Researcher: This site on a Rieske domain-containing protein from Bacteroidota mixes aromatic and aliphatic side chains with acidic groups and exposed loop backbone. How does a helical minibinder cover the greasy parts while giving the polar groups partners to replace water?

The target sequence is: MKKIVDVLKNKTLALTTVAIWLLCACNTSAVQYDIPEPFVDQTIYVSDPSSFNLTIVGGQLLLPNAGHAGILVYRRYFEGQFYDFAAYEAACPAHWADGCGVLESSSGNFYFTCGCDQHEYQLLDGQSLDTNYLLPVKEYRCTYDGVNIIRITN

The starting 90-residue binder is: MDRLMQRIMRELKKIKRKSPKVHKEVRKILKSPLNKENIIKFLKKILTKVKNKFKKQNIKQILEIVKKKKLNKKEYYAVILYVLKIIQRD

A model of the two together, with the target as the first chain:
């Protein structure tokens, strides 16, 4: 009787330990955004006249009818690599629910500004420049064939 | 602004072993007045230290932005961070 109870206690302890370990593994960090996310599947050709600014580092193309508040396509590198471009959601991560909460970069090559309070995010990687706003700009999956075709998906 | 400088210092530390010549040049520009003349000199100096064709292409295009546009102090720091991120890749 006692030996059976000890075996069951050991199995219960082992199962509890595995369950705790699995819970820790399930707590891998992921960035979560409250911004409503529509379906996104955009193809951009760098060779198109509308894409002229995407031929240089720091160049931009706004897709005003994609994503929640638009998608800004940004050439961050000129390496002919899958990671040359980023696709940023134009809704401010902090203020998207407010009418002013749209990010603008119309005159800049290096940062976005929120229309609500003018706080800034870097275009290079979407990171906030303000310690009060730690959540980066929402990115969409963005790949480049190295030659002409940018694909933006979620 | 403080987050931009924190990021610059973090990236600078990462390249000390990989690119000591670039690391030295970044330390020099951070001790200098940040103006158009000094940033152009910095970028031209970096171009002499970098051999990779693609990294050179990126830095040349940033140099053209700095030559053609009026940048503020925050944008000069952003240029420095851009160089660090380019160098740290690969």
């Amino acid at each position: 009787m006692k030996k059976i109870v000890d075996v069951l206690k050991n199995k219960t302890l082992a199962l509890t330990t595995v369950a705790i370990w699995l819970l820790c593994a399930c707590n891998t960090s992921a960035v979560q955004y409250d911004i409503p996310e529509p379906f996104v599947d955009q193809t951009i050709y760098v060779s198109d006249p509308s894409s002229f600014n995407l031929t240089i580092v720091g160049g931009q193309l706004l897709l005003p009818n994609a994503g929640h508040a638009g998608i800004l396509v940004y050439r961050r590198y000129f390496e002919g690599q899958f990671y040359d471009f980023a696709a940023y959601e134009a809704a401010c991560p902090a203020h998207w629910a407010d009418g002013c909460g749209v990010l603008e970069s119309s005159s800049g090559n290096f940062y976005f500004t929120c229309g609500c309070d003018q706080h800034e995010y870097q275009l290079l990687d979407g990171q906030s420049l303000d310690t009060n706003y730690l959540l980066p700009v929402k990115e969409y999956r963005c790949t480049y064939d190295g030659v002409n075709i940018i694909r933006i998906t979620n | 602004m403080d987050r931009l400088m924190q990021r610059i210092m973090r990236e600078l530390k990462k390249i000390k072993r990989k690119s000591p010549k670039v690391h030295k040049e970044v330390r020099k520009i951070l001790k200098s007045p940040l103006n158009k003349e000094n940033i152009i000199k910095f970028l031209k100096k970096i171009l002499t230290k970098v051999k990779n064709k693609f990294k050179k292409q990126n830095i040349k295009q940033i140099l053209e932005i700095v030559k053609k546009k009026k940048l503020n102090k925050k944008e000069y720091y952003a240029v420095i961070l851009y160089v660090l991120k380019i160098i740290q890749r690969d």

Modeller: The structures and every change in binding are predictions, not measurements. At the start, binder helix 1 lies against the target loop around Leu129, helix 4 meets target Val57, Phe78 and Glu79, and helix 5 runs from target Tyr111 past Phe110 and Leu124 to Tyr77. Every substitution is in the binder, and each step is compared with the parent, the best design so far.

Researcher: What does Gln61→Ser do in helix 4?

Modeller: It is predicted to diminish binding. Glutamine touches target Ile56, Val57 and Phe78 and hydrogen-bonds to the Val57 backbone. Serine only rests against Val57, apparently too short for the other interactions.

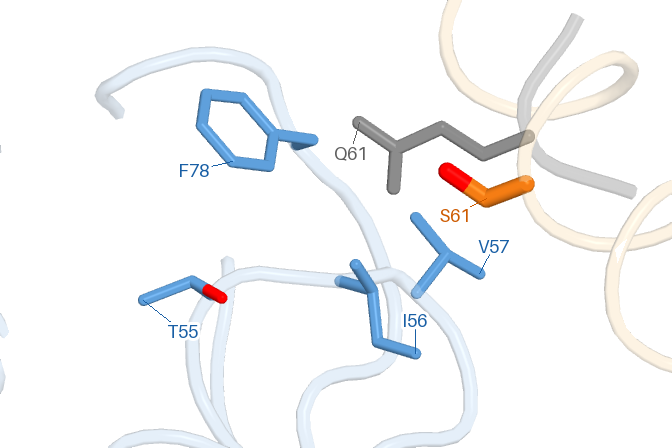
Gln61→Ser near target Ile56, Val57 and Phe78, with the old side chain gray, the new one orange and target residues blue. Dashes in these pictures mark polar contacts in a single prediction; the description keeps to bonds found in a majority of the models.

Researcher: And Glu75→Asp, in helix 5?

Modeller: It ranks about level, so the parent stays. The shorter acid trades contact with target Tyr111 for Phe110, while binder Lys74 and Ala78 gain interactions with Tyr111. These shifts may balance out.

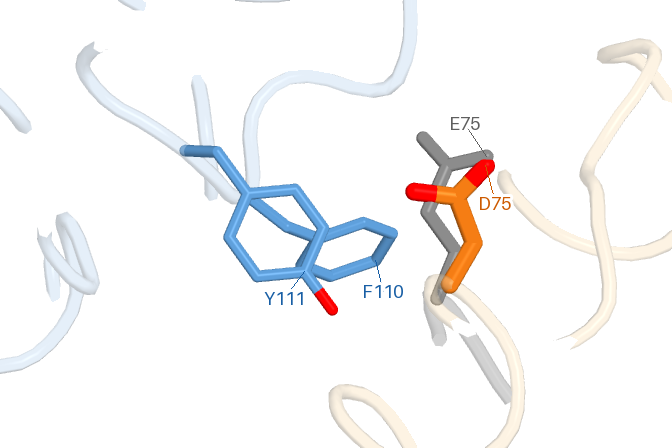
Glu75→Asp beside target Phe110 and Tyr111.

Researcher: How about Arg7→Asn + Phe54→Tyr + Leu71→Tyr, in helix 1, helix 4 and a loop?

Modeller: Predicted binding hardly changes, and the set is not kept. Asn7 loses arginine's salt bridge to target Asp125, but binder Lys85 forms one, possibly compensating. Tyr54 and Tyr71 keep their predecessors' target partners, Glu79 and Phe110 respectively.

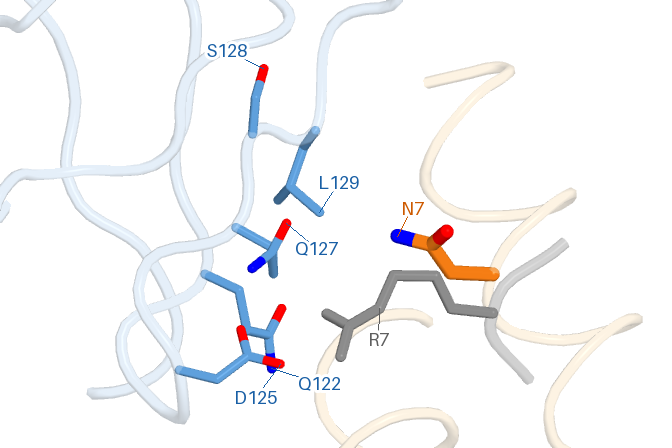
Arg7→Asn near target Asp125, Gln127, Ser128 and Leu129.

Researcher: What happens with Glu75→Phe + Tyr82→Gln + Arg89→Phe, all in helix 5?

Modeller: This design is expected to be a much weaker binder. Phe75 adds contact with target Phe110, but Gln82 loses tyrosine's packing against target Val57, Arg76 and Phe110. Phe89 gives up a salt bridge to target Glu79 and a hydrogen bond to target Tyr83. Losses at either position could matter, and this step cannot separate them.

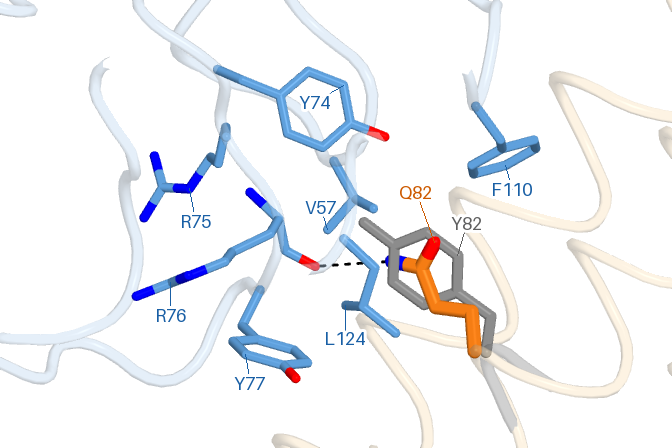
Tyr82→Gln among target Val57, Arg76, Phe110 and Leu124.

Researcher: What of Phe54→Leu + Asn58→Glu + Leu81→Met, across helices 4 and 5?

Modeller: The combination underperforms in silico. Leu54 still touches target Glu79, and Met81 stays at the fringe. Glu58 loses asparagine's hydrogen bond to Glu79 and puts a negative charge beside it. Repulsion is plausible, though that substitution is not isolated.

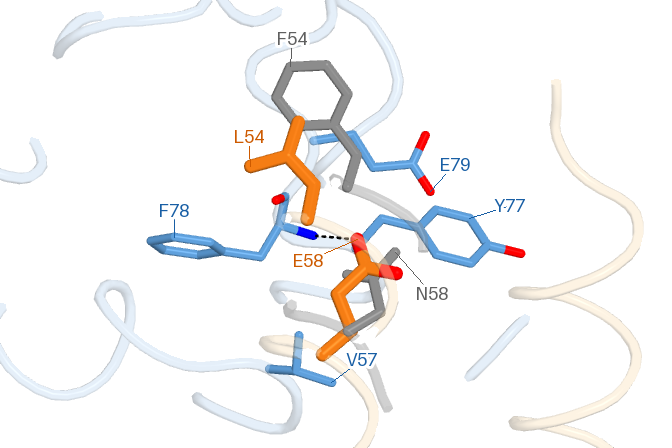
Asn58→Glu and Phe54→Leu near target Val57, Tyr77, Phe78 and Glu79.

Researcher: How does Tyr82→Val fare?

Modeller: It ranks far lower. Valine still reaches target Phe110 and Leu124, but loses target Val57 and Arg76, including the hydrogen bond to the Arg76 backbone. Tyrosine probably suits this spot because its ring spans the hydrophobic patch while its hydroxyl offers a polar partner.

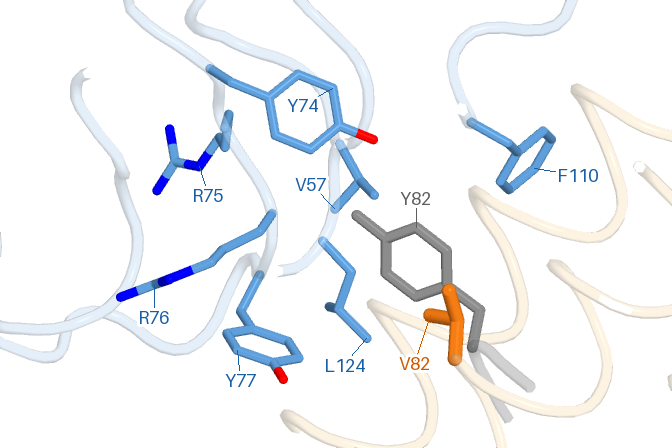
Tyr82→Val among target Val57, Arg76, Phe110 and Leu124.

Researcher: And Arg89→Met, near the end of helix 5?

Modeller: A weaker binder is expected. Methionine lies against target Tyr77 and Glu79, but cannot reproduce the salt bridge to Glu79 or the hydrogen bond to target Tyr83. A long, flexible chain alone seems insufficient.

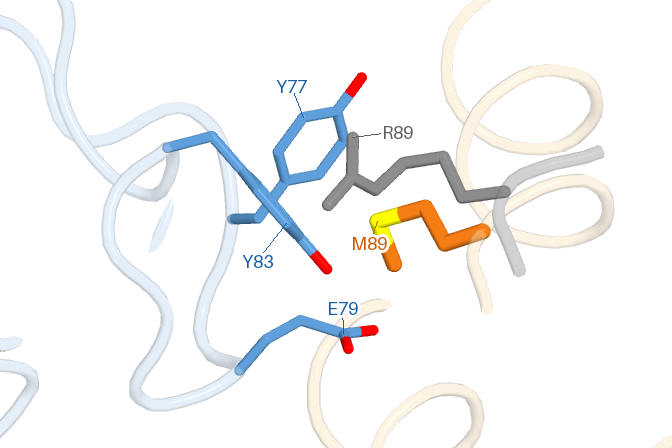
Arg89→Met beside target Tyr77, Glu79 and Tyr83.

Researcher: What does Ile86→Leu do, one helical turn earlier?

Modeller: It ranks lower. Both isomers touch target Tyr77, but binder Tyr82 loses packing against target Arg76 and Phe110, and binder Asn58 loses its hydrogen bond to target Glu79. Moving the side chain's branch may disturb how nearby residues sit.

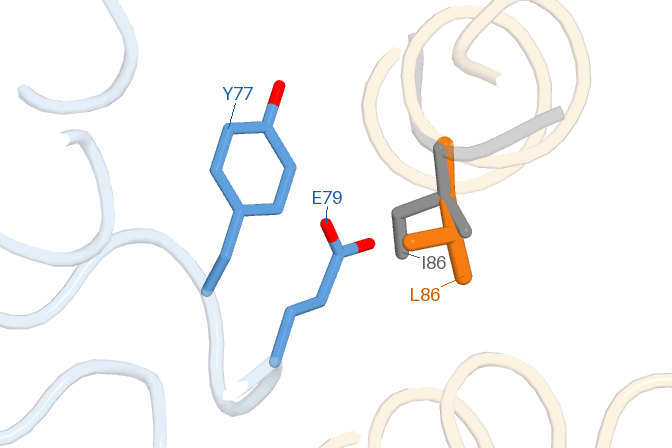
Ile86→Leu near target Tyr77 and Glu79.

Researcher: What about Arg89→Trp?

Modeller: It is predicted to diminish binding sharply. The indole touches target Glu79 and Tyr83, but makes neither of arginine's polar interactions and leaves target Tyr77. Binder Asn58 also loses its bond to Glu79. Rigid bulk may compound the loss of charge.

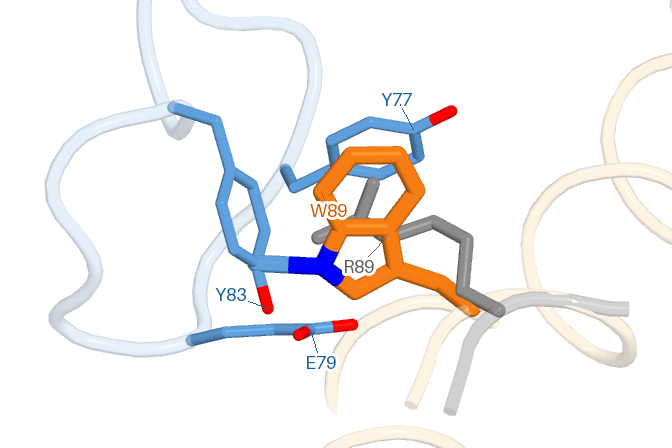
Arg89→Trp beside target Tyr77, Glu79 and Tyr83.

Researcher: In helix 1, how does Arg7→Tyr compare?

Modeller: It performs much like the parent in silico and is not adopted. Tyrosine gives up the salt bridge to target Asp125, but touches target Leu129 and hydrogen-bonds to the Ser128 backbone. Binder Lys85 again picks up Asp125, which may make this arginine dispensable.

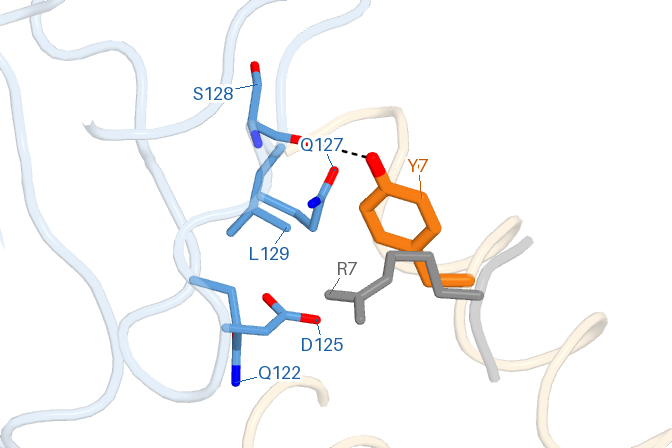
Arg7→Tyr near target Asp125, Gln127, Ser128 and Leu129.

Researcher: And Lys69→Leu, in the loop between helices 4 and 5?

Modeller: That underperforms in silico. Lysine only grazes target Ser107, and leucine only grazes target Gly108, so the contacts do not explain the decline.

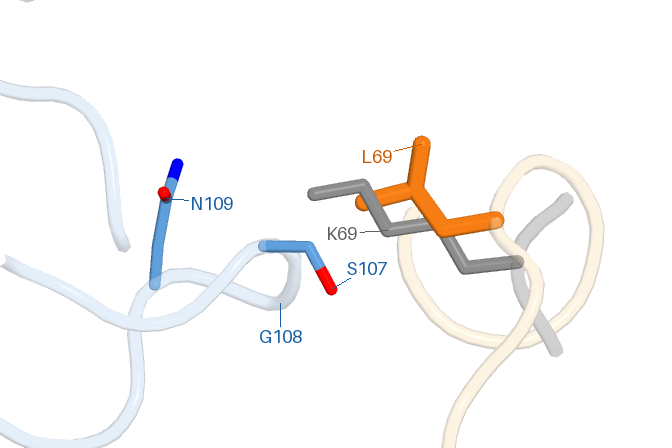
Lys69→Leu near target Ser107, Gly108 and Asn109.

Researcher: What comes of Asn58→Gln + Ile62→Pro + Glu75→Ala, in helices 4 and 5?

Modeller: The design ranks far lower. It has no reliable placement on the target, so its contacts cannot be compared. Proline lacks a backbone amide hydrogen and could disrupt helix 4, but the other substitutions may contribute, especially as the parent's Asn58 hydrogen-bonds to target Phe78 and Glu79.

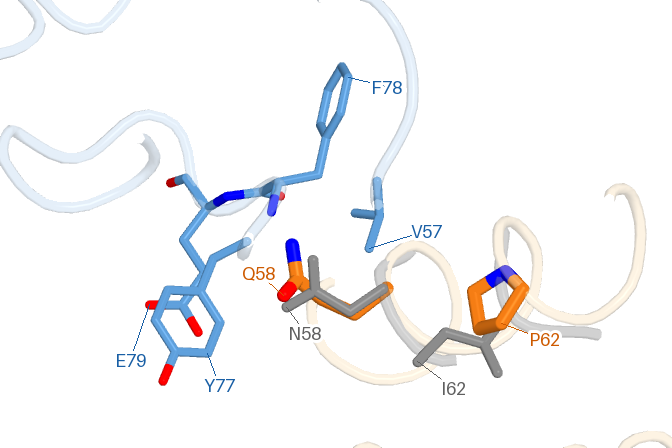
Asn58→Gln and Ile62→Pro with target Val57, Tyr77, Phe78 and Glu79.

Researcher: How does Val79→Ala fare in helix 5?

Modeller: It is predicted to boost binding, and this design becomes the parent. Alanine still touches target Phe110, while binder Leu71 leaves that ring and binder Lys85 gains a salt bridge to target Asp125. The smaller side chain may let the helix settle more comfortably. The bridge alone is an unlikely explanation, since it also appears in steps that change little.

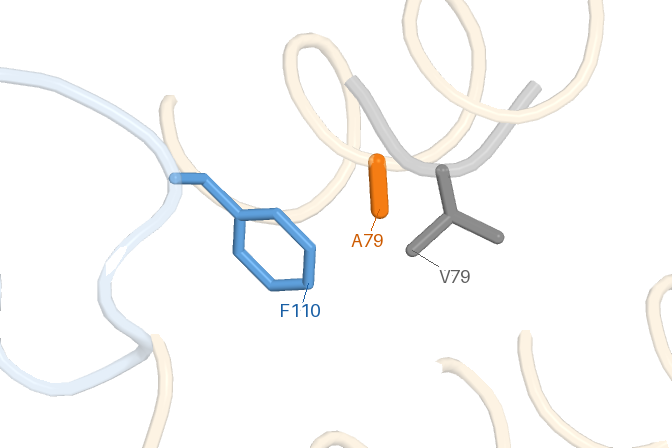
Val79→Ala beside target Phe110.

Researcher: On that parent, what does Arg89→Leu do?

Modeller: It is expected to give a weaker binder. Leucine rests against target Tyr77 and Glu79 without arginine's bonds to target Glu79 and Tyr83. As with methionine, packing alone apparently fails to replace them.

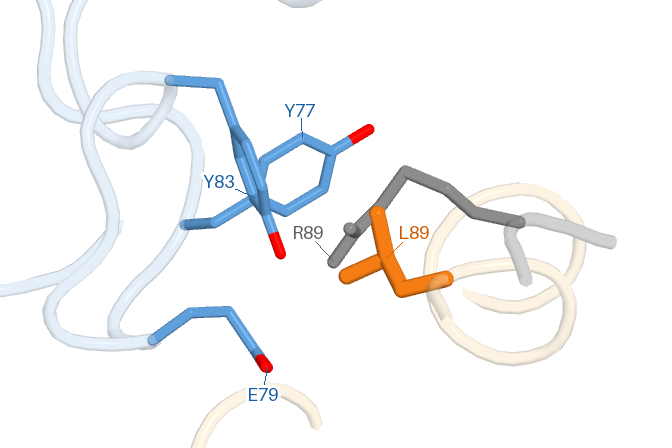
Arg89→Leu beside target Tyr77, Glu79 and Tyr83.

Researcher: And Ile65→Met, in helix 4?

Modeller: The variant ranks lower. Isoleucine touches target Gly108 and Phe110 in this parent, whereas methionine keeps only Phe110. Binder Ile62 also loses that ring. The stiffer, branched side chain may fit this target loop better.

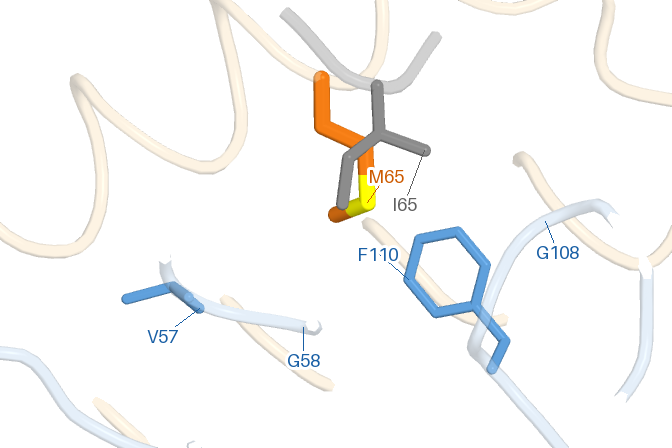
Ile65→Met near target Val57, Gly108 and Phe110.

Researcher: What about Phe54→Ser + Glu75→Asp + Leu81→Phe, across helices 4 and 5?

Modeller: Together they outperform the parent in silico and are carried forward. Leu81 scarcely reaches target Gln122, whereas Phe81 lies against both it and target Leu124. Ser54 keeps contact with target Glu79. Asp75 touches target Phe110, giving up the hydrogen bonds that glutamate makes in this parent to target Ser106, Ser107 and Gly108. Elsewhere, binder Arg7 gains a hydrogen bond to target Gln122, and binder Tyr82 gains one to target Tyr74. The added aromatic packing may help, but no substitution can be credited alone.

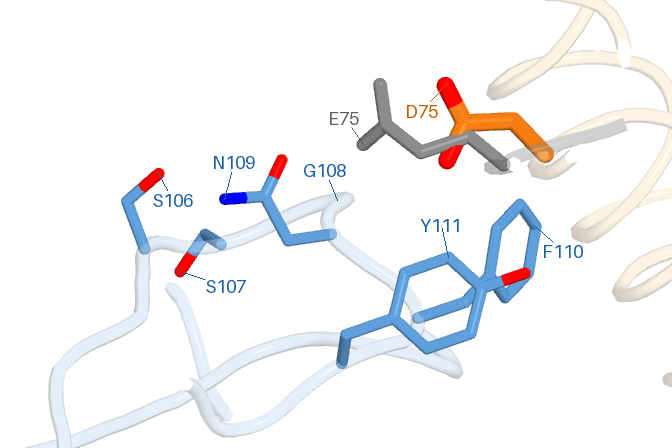
Glu75→Asp near target Ser106, Ser107, Gly108, Phe110 and Tyr111.

Researcher: How does Tyr82→Gln do by itself?

Modeller: Binding is predicted to diminish. Glutamine keeps the hydrogen bond to the target's Arg76 backbone and contact with Leu124, but loses packing against target Val57, Arg76 and Phe110 and the bond to target Tyr74. This suggests that the backbone bond is not enough without the ring.

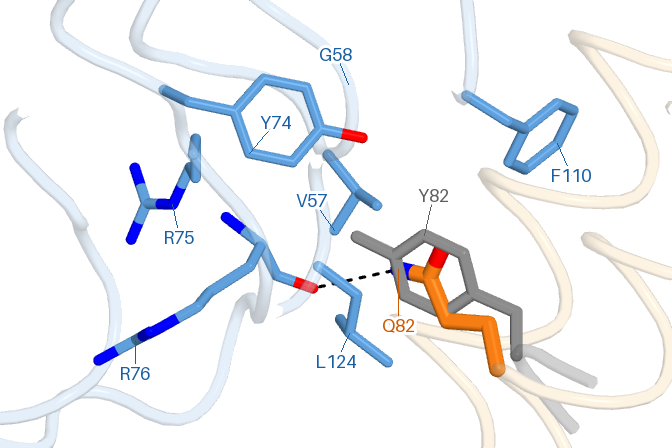
Tyr82→Gln among target Val57, Tyr74, Arg76, Phe110 and Leu124.

Researcher: And Lys70→Glu + Ala78→Leu + Arg89→Leu, in the loop and helix 5?

Modeller: The set ranks about even, so the parent stays. Leu89 again lacks arginine's polar bonds, while Leu78 keeps target Phe110 and Tyr111 and extends to target Gln122 and Leu129. Glu70 merely brushes target Asn109. Since Arg89→Leu alone ranks lower on an earlier parent, the extra packing may offset a loss here.

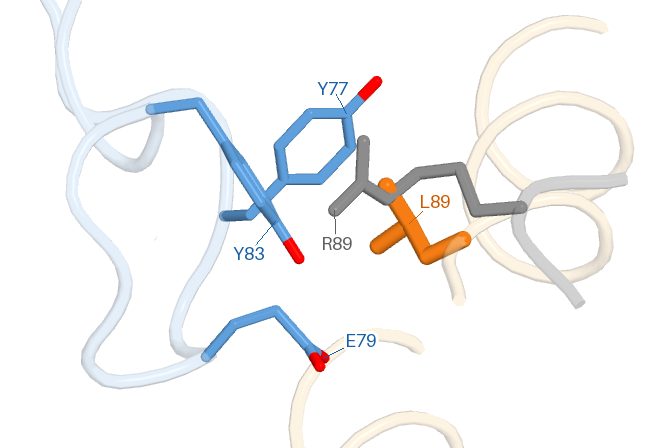
Arg89→Leu near target Tyr77, Glu79 and Tyr83.

Researcher: Which design is best overall?

Modeller: The one carrying Phe54→Ser + Glu75→Asp + Val79→Ala + Leu81→Phe. It is expected to be a much stronger binder than the starting design, and its interface is predicted with confidence.

Its sequence is: MDRLMQRIMRELKKIKRKSPKVHKEVRKILKSPLNKENIIKFLKKILTKVKNKSKKQNIKQILEIVKKKKLNKKDYYAAIFYVLKIIQRD

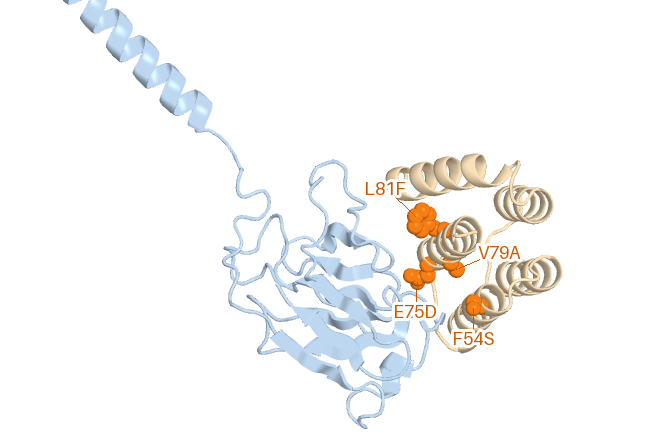
The final complex, with the target pale blue, the binder pale orange and the side chains that differ from the start as orange spheres.

Researcher: What does this target want from a binder?

Modeller: The predictions favor tyrosine at binder position 82, covering target Val57, Phe110 and Leu124 while hydrogen-bonding to target Tyr74 and the Arg76 backbone. Around it they favor polar groups with the reach to meet their partners: Gln61 for the target's Val57 backbone, and Arg89 for target Glu79 and Tyr83. Neutral Asn58 also seems suited to target Phe78 and Glu79, though it changes only in combinations.

For packing, they favor isoleucine at binder positions 65 and 86, against target Phe110 and Tyr77 respectively, and a small alanine at 79. Binder Phe81, over target Gln122 and Leu124, is favored as a set with Ser54 and Asp75. Position 7 is more tolerant.

They argue against removing the ring at binder position 82, putting leucine at 69, or making 89 hydrophobic without compensation elsewhere. Less certainly, they disfavor an acid beside target Glu79 and a proline within helix 4.